Our target was a BlaI/MecI/CopY family transcriptional regulator from Gammaproteobacteria: MQLTNPELEILKLLWKEQPLTAKEIHTQLSGTVNWSYSSTRKTLERMGEKKLVSISLQENKNIYATKVSKVATLAKFAQDFAKRVLEIDGPIPAAMFTGSQILEKEEVEELEQLLNNAKRKKQSQ

Our starting binder was a nanobody, numbered here sequentially rather than by an antibody scheme: QVQLQESGGGLVQAGGSLRLSCAVSGITVRSSTVYWYRQAPGKQRELVAIITMNGKAVYADSAKGRFTISRDNTKNTVYLQMDNLKPEDTAVYYCNAAWFEGDYWGQGTQVTVSS

Predicted structure:
Amino acid sequence: MQLTNPELEILKLLWKEQPLTAKEIHTQLSGTVNWSYSSTRKTLERMGEKKLVSISLQENKNIYATKVSKVATLAKFAQDFAKRVLEIDGPIPAAMFTGSQILEKEEVEELEQLLNNAKRKKQSQ
Amino acid sequence: QVQLQESGGGLVQAGGSLRLSCAVSGITVRSSTVYWYRQAPGKQRELVAIITMNGKAVYADSAKGRFTISRDNTKNTVYLQMDNLKPEDTAVYYCNAAWFEGDYWGQGTQVTVSS
């Protein structure tokens, strides 16, 4: 599964505070991306099709929540970057993520385990 | 491997209660949004409740005030407490957790509410 930069920004917002309406998402994105409300709605619709978010009806408004794990998604993103851009085949140490503004200590530990498990799973298949 | 296993279903009289469990392996429920869905015969699967990674619960209108979703991170398990059950709650209940490379579902647990 490939994740675009705008999709990642929306996921990062939702992992911090979810569920949200499309208007709430758009309002909070305006400091990060410069695009129209129509673009936000279209991106959310495509994210629903890609199963990155769930769309539910509450009080006659669509609400959005993530359908992907924060730690698993960040692990995959980091793994793809390390392999494709940095050409690293070895393990990715959790120390790379120290100082993160979006990961808690426990999440860094879980991330490291996933990166190690992903390598083992890939090798066994 | 991600696996979800529902349990706690059964036959209950209207007005009664059941507690469903969704035991998860292969992923951490703390890092995921977990859903409960249900599907009655001849109907489309419908959302019942969501618990987000922040621990926030969201309910379908049919479930509000009667159902409570919760999780136990140490047991990696999500629960659906169903109170004041009605015959229209009769369905197979599924838990669902999304992981980056997949949409994972349990096999479901039957809930039957007699009038």
């Amino acid at each position: 599964m490939q994740l675009t930069n705008p999709e990642l920004e929306i996921l990062k917002l939702l992992w911090k505070e979810q569920p949200l309406t499309a208007k709430e998402i758009h309002t909070q994105l305006s400091g990060t991306v410069n695009w129209s409300y129509s673009s936000t709605r279209k991106t959310l619709e495509r994210m629903g099709e890609k199963k990155l978010v769930s769309i539910s009806l509450q009080e006659n408004k669509n609400i959005y929540a993530t359908k992907v794990s924060k730690v698993a998604t960040l692990a995959k993103f980091a793994q793809d970057f390390a392999k494709r851009v940095l050409e690293i085949d070895g393990p990715i140490p959790a120390a790379m993520f120290t100082g993160s503004q979006i990961l808690e200590k426990e999440e860094v530990e879980e991330l490291e385990q996933l990166l190690n498990n992903a390598k083992r799973k890939k090798q066994s298949q | 491997q991600v696996q979800l296993q529902e349990s706690g279903g059964g036959l209950v009289q209207a007005g009664g209660s059941l507690r469903l469990s969704c035991a998860v392996s292969g992923i951490t429920v703390r890092s995921s949004t977990v859903y409960w869905y249900r599907q009655a015969p001849g109907k489309q699967r419908e959302l019942v409740a969501i618990i987000t990674m922040n621990g926030k619960a969201v309910y379908a209108d049919s479930a509000k005030g009667r159902f409570t979703i919760s999780r136990d991170n140490t047991k990696n398990t999500v629960y659906l407490q169903m109170d004041n059950l009605k015959p229209e709650d009769t369905a197979v209940y599924y838990c669902n957790a999304a992981w980056f490379e997949g949409d994972y579902w349990g096999q479901g647990t039957q809930v039957t509410v007699s009038s």

The site on the target spanned helices, strands and loops. It included a lysine-rich stretch from K67 to K76, acidic E106, E107 and E110, and nonpolar residues such as P19, L52 and V71. Every structure and outcome that follows was computed, and none was measured in an assay.

The first design, T28Y/M53Q, left the prediction essentially unchanged. These CDR1 and CDR2 edits offered new polar groups, but the binder had no reliable placement with or without them. The start remained our reference, meaning the best design so far, on which each new one was built.

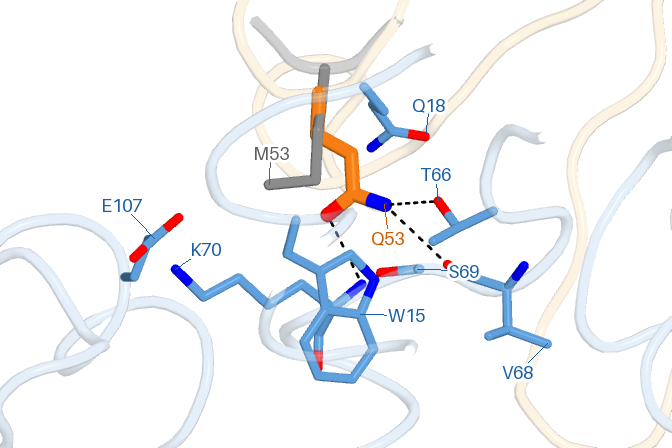
Binder edit M53Q, with the old side chain gray, the new one orange, and target residues including W15, K70 and E107 blue. Throughout, dashed lines are the polar contacts of just the one model drawn; a bond that most other predictions lack is treated as absent in the text.

Next came S32G/Y35N/N54S, a predicted loss. All three side chains shrank, but with neither pose trustworthy, contacts could not explain the result.

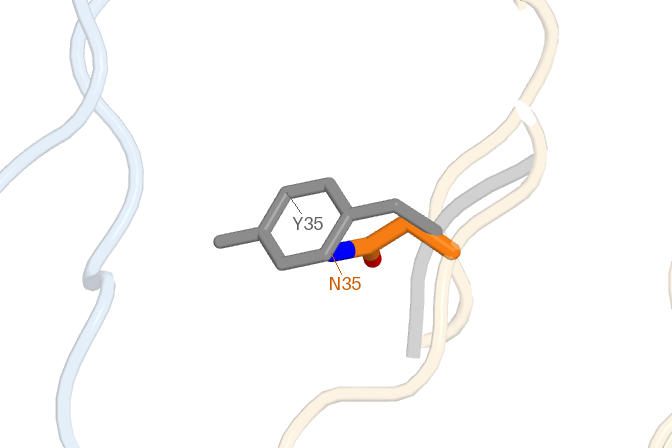
Y35N, with the old binder laid onto the new pose and no target residue near enough to draw.

The calculation disfavored R30S/W99R/D103V. It removed a charge from CDR1 and an aromatic ring and an acid from CDR3, while adding an arginine. The placement stayed uncertain.

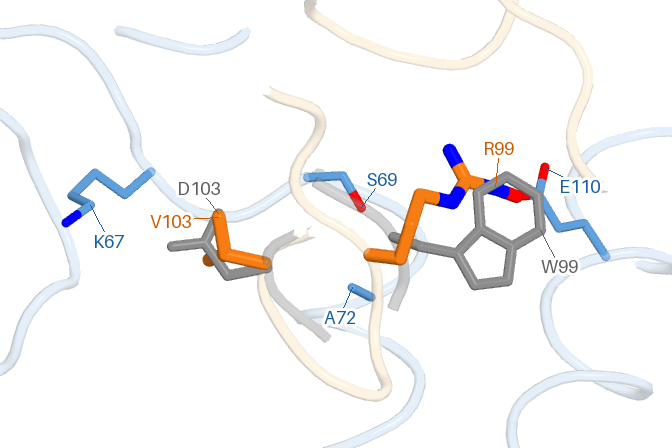
W99R/D103V near target K67, S69, A72 and E110, with the old binder laid onto the new pose.

V34M/M53E/F100D gave a predicted gain and became the reference. Now there was a credible pose to read. In CDR2, E53 hydrogen-bonded to the backbone of target K70, despite lying near the like charge of target E107. In CDR3, D100 only grazed target K67, V68 and K76, while M34 in CDR1 made no consistent contact. An acid plausibly suited those lysines better than phenylalanine had, though no single edit could take the credit.

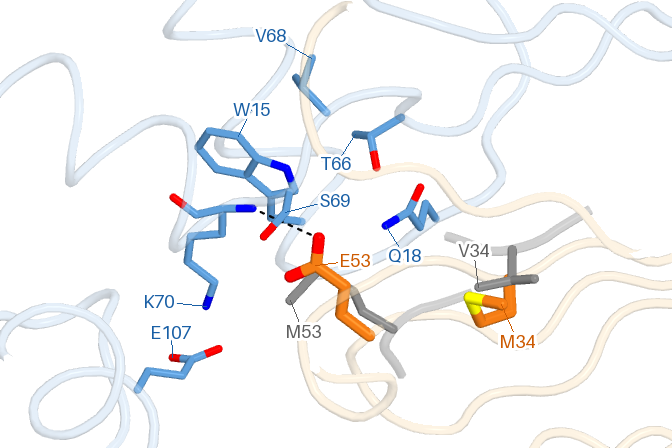
V34M/M53E with target residues including S69, K70 and E107.

From there, T28H/Y35N/E101W was disfavored. W101 packed against more of the target but gave up the salt bridge to target K76, and H28 lost a hydrogen bond to target E110. Asparagine at 35 seemed too short to replace a tyrosine that had packed against target K67 and hydrogen-bonded to target S54 and the T66 backbone.

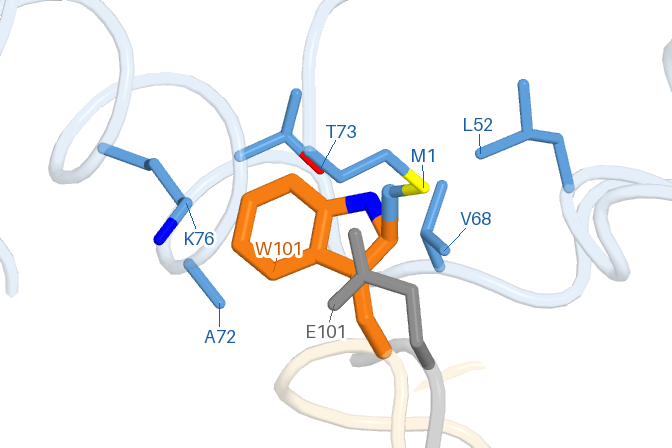
E101W among target M1, L52, V68, T73 and K76.

K56E/V58I, both in CDR2, brought a predicted loss. K56 had brushed target Q18, and V58 had rested on target P19. The new pose was unreliable, so the charge reversal and the extra methyl group both remained suspects.

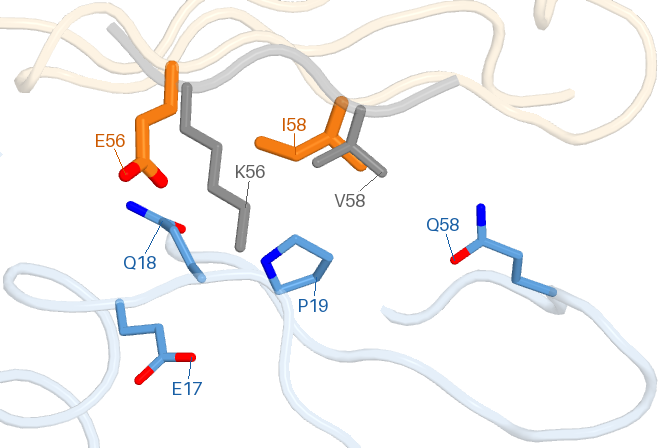
K56E/V58I beside target E17, Q18, P19 and Q58.

With T33E/D100N/E101K came a large predicted loss, and the pose became uncertain. T33, in CDR1, had hydrogen-bonded to target Q18, and E101 had paired with target K76. A longer acid may have fitted poorly at the first spot, and a lysine may have been repelled at the second.

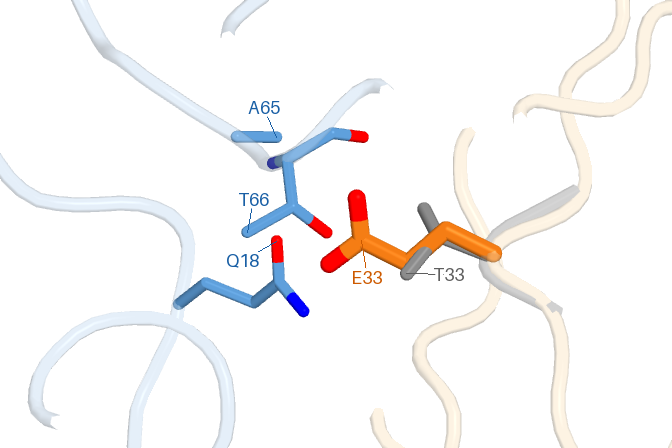
T33E laid onto the earlier design's pose, near target Q18, A65 and T66.

T28S/E101Q was strongly favored by the calculation, and both edits entered the reference. S28 gave up the hydrogen bond to target E110. Q101 traded the salt bridge with target K76 for a hydrogen bond to the backbone of target K50 and packing against target L52 and V68. Meanwhile, binder D103 gained a salt bridge to target K51. Glutamine has glutamate's reach but can also donate hydrogen bonds, which may have allowed this rearrangement, although its effect was not separated from that of S28.

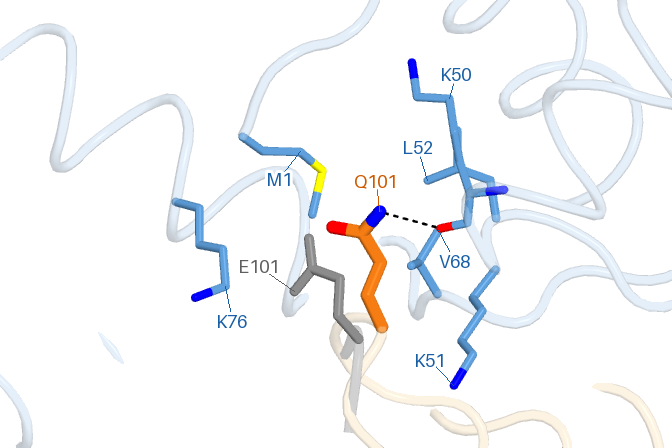
E101Q among target K50, K51, L52, V68 and K76.

D100L/Q101R produced a large predicted loss. It removed an acid near target K67 and K76 and replaced the amide that had bonded to the target backbone. No dependable pose emerged, but a more positive loop probably suited this lysine-rich surface poorly.

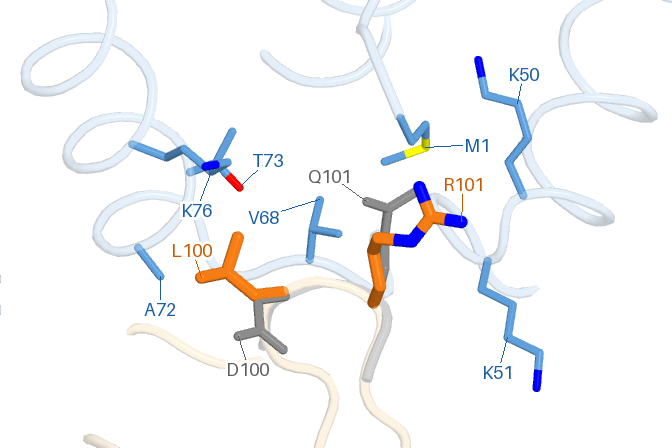
D100L/Q101R near target K50, K51, V68 and K76.

The calculation strongly disfavored S28R/W99F/D100M and could not place it with confidence. S28 and D100 had touched the target only lightly. W99, however, had made backbone-to-backbone hydrogen bonds with target K67 and S69 while packing against target S69, A72 and L114. A smaller ring might have supported that arrangement less well.

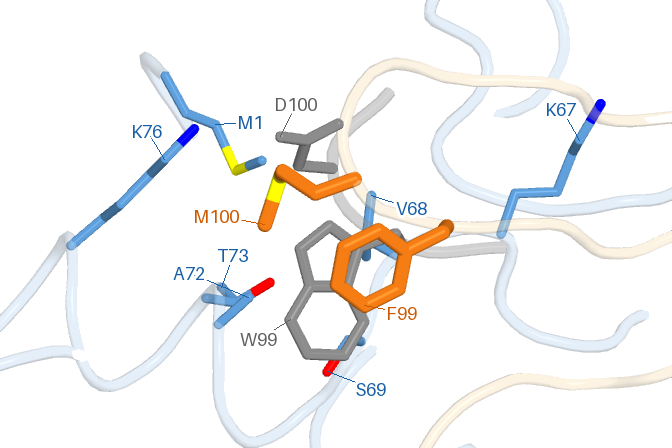
W99F/D100M with target K67, S69, A72 and K76.

For S31G/T33D/V58L, the predicted loss was large. S31, in CDR1, had hydrogen-bonded to target S69 through its backbone and to target E110 through its side chain. Glycine removed that side chain, while the other edits altered the partners of target Q18 and P19. The new pose was too uncertain to apportion blame.

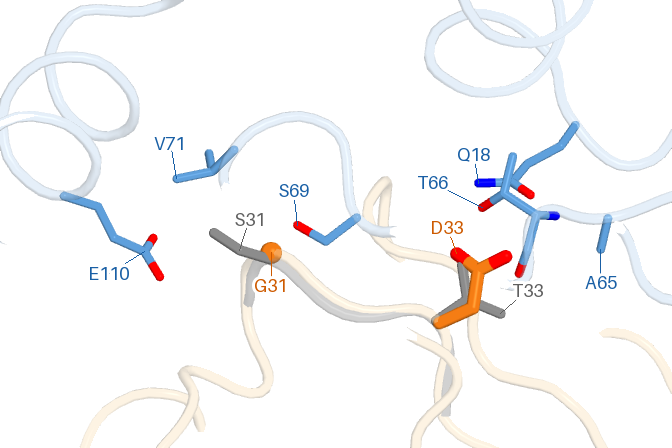
S31G/T33D laid onto the earlier design's pose, near target Q18, S69, V71 and E110.

T33S/D100F was strongly disfavored. F100 packed against target M1, A72, T73 and K76, but S33 lost the hydrogen bond to target Q18. Binder N54 and W99 also lost bonds to the target backbone, at W15 and S69. The added packing apparently did not repay those losses.

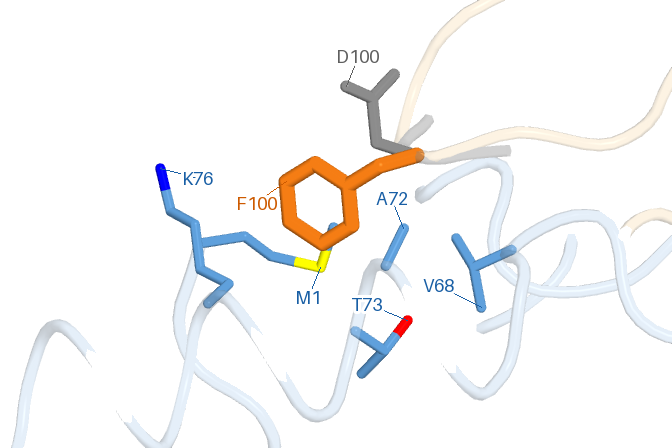
D100F among target M1, A72, T73 and K76.

S31Q/Y35L/Y59F led to a large predicted loss and an unresolved pose. Binder Y59 had only skimmed target Q58, so the likelier causes lay in CDR1. There, glutamine lengthened the side chain beside target V71 and E110, and leucine lacked the hydroxyl that Y35 had offered to target S54 and T66.

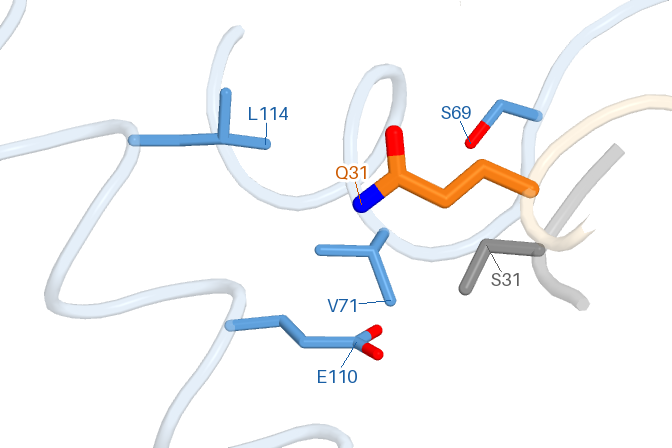
S31Q beside target S69, V71, E110 and L114.

The calculation weighed heavily against S28D/D103P. Neither new residue kept a steady contact, and the salt bridge from D103 to target K51 disappeared, as did the backbone bond from binder S31 to target S69. D28 may have been repelled by target E110, and proline may have strained CDR3.

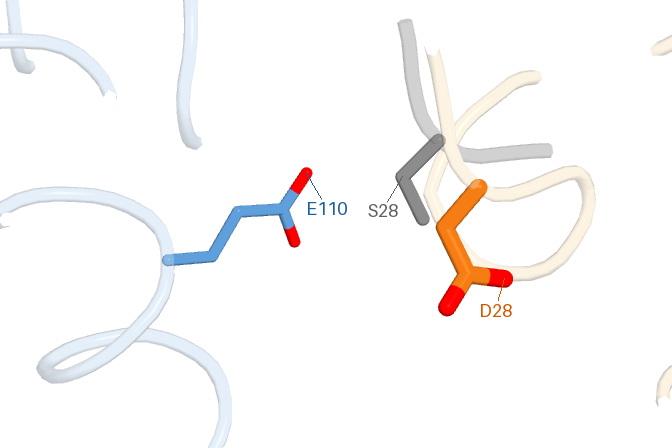
S28D and target E110.

S31D/N96D/A98V came out as a large predicted loss, without a reliable pose. In CDR3, N96 had hydrogen-bonded to target K67, and A98 had packed against the same lysine. Valine might have crowded it, or an acid at 31 might have repelled target E110. The effect of D96 could not be separated from these.

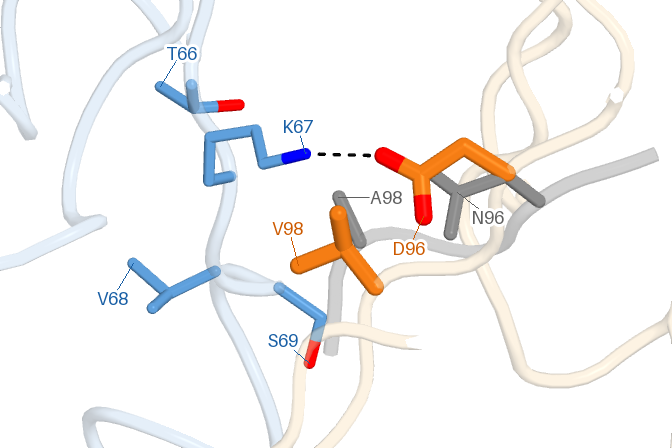
N96D/A98V along target T66, K67, V68 and S69.

Y35F/E53T was heavily disfavored. Lacking the hydroxyl, F35 lost the hydrogen bonds to target S54 and T66 and rested against target A65 instead. The shorter T53 no longer bonded to the backbone of target K70, and binder S31 and N54 lost hydrogen bonds too. This suggested that one or both of the old polar groups had helped hold the loops in position.

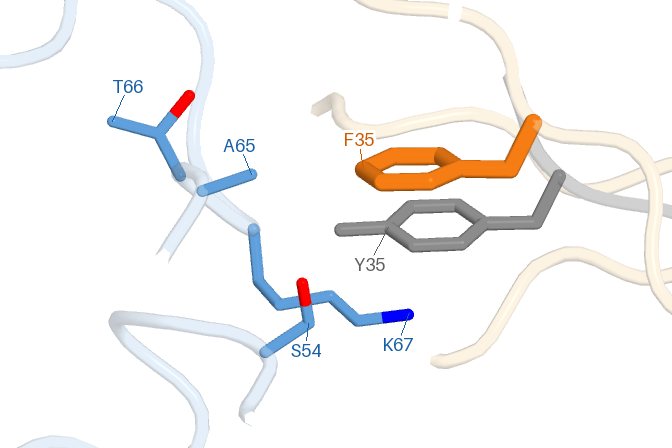
Y35F beside target S54, A65, T66 and K67.

D100Y/G102E resulted in a large predicted loss. Y100 lay against target V68, A72, T73 and K76, while E102 found no steady partner. Some contacts formed elsewhere, but binder T33, N54 and W99 lost hydrogen bonds to target Q18, W15 and K67, respectively. Once more, a ring at 100 came with disturbed bonding across the interface.

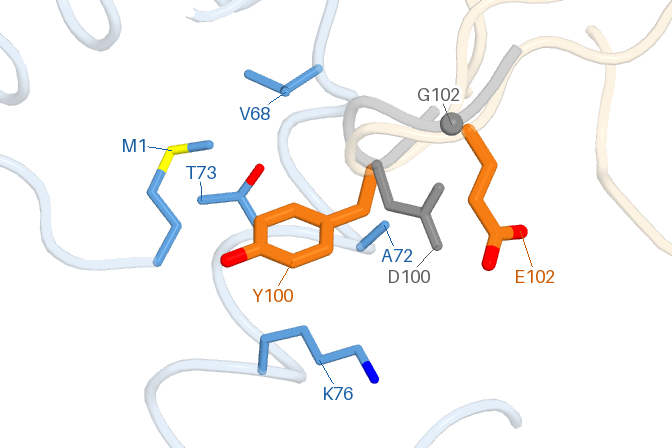
D100Y/G102E near target V68, A72, T73 and K76.

E53P/D103F was strongly disfavored, and its placement was doubtful. It removed the acids that had engaged the backbone of target K70 and the charge of target K51. Neither replacement side chain could form such bonds.

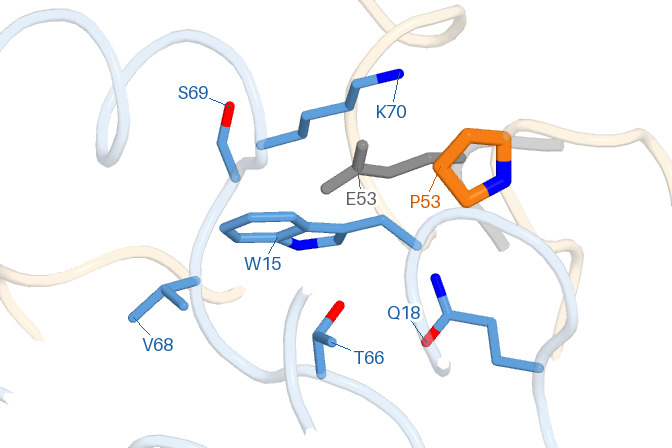
E53P with target W15, Q18, S69 and K70.

S31Y/T52G/N96E delivered a predicted gain and became the reference. Y31 kept its backbone hydrogen bond to target S69 and, in place of serine's side-chain bond, packed across target V71, E107 and E110. E96 turned a hydrogen bond with target K67 into a salt bridge. G52, in CDR2, gave up most of its contact with target Q18, perhaps making room for binder N54, which now bonded to that residue's backbone. Binder T33 gained a bond to target T66, while N54 and W99 lost theirs to target W15 and K67. The gain belonged to the three edits together.

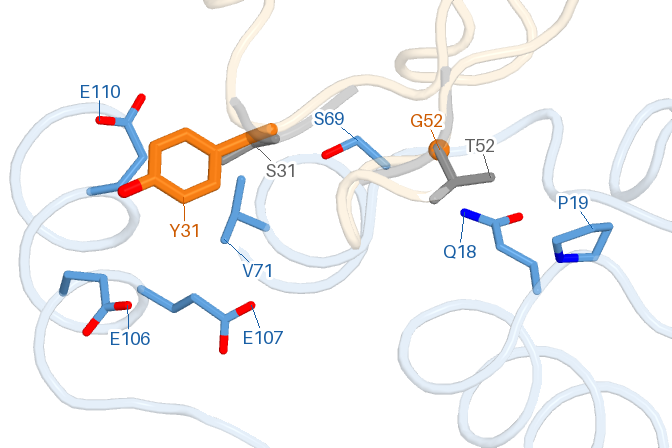
S31Y/T52G with target Q18, S69, V71, E107 and E110.

That design was the best overall, a large predicted gain over the start, though its interface was modelled with only moderate confidence. It carried T28S/S31Y/V34M/T52G/M53E/N96E/F100D/E101Q.

Its sequence was: QVQLQESGGGLVQAGGSLRLSCAVSGISVRYSTMYWYRQAPGKQRELVAIIGENGKAVYADSAKGRFTISRDNTKNTVYLQMDNLKPEDTAVYYCEAAWDQGDYWGQGTQVTVSS

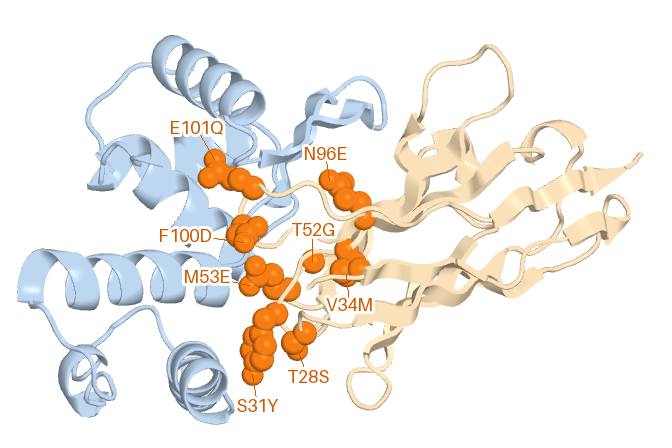
The whole final complex, with the target pale blue, the binder pale orange, and side chains that differ from the start as orange spheres.

So what did this target want? The predictions favored acids at binder positions 96 and 103, facing target K67 and K51, and a neutral amide at 101 to reach the backbone of target K50. They favored large aromatics at 31 and 99, packed around target V71 with their backbones bonded to target S69. They also favored a hydrogen-bond network built from the binder's T33, Y35 hydroxyl, E53 and N54.

The predictions went against designs with a positive charge at 101, a hydrophobic or aromatic residue in place of D100, an acid at 33, or any tested replacement of Y35. Because edits always came in groups, these preferences remained inferences. Across them, extra packing was favored when most of the polar network survived, and disfavored when it came at that network's expense.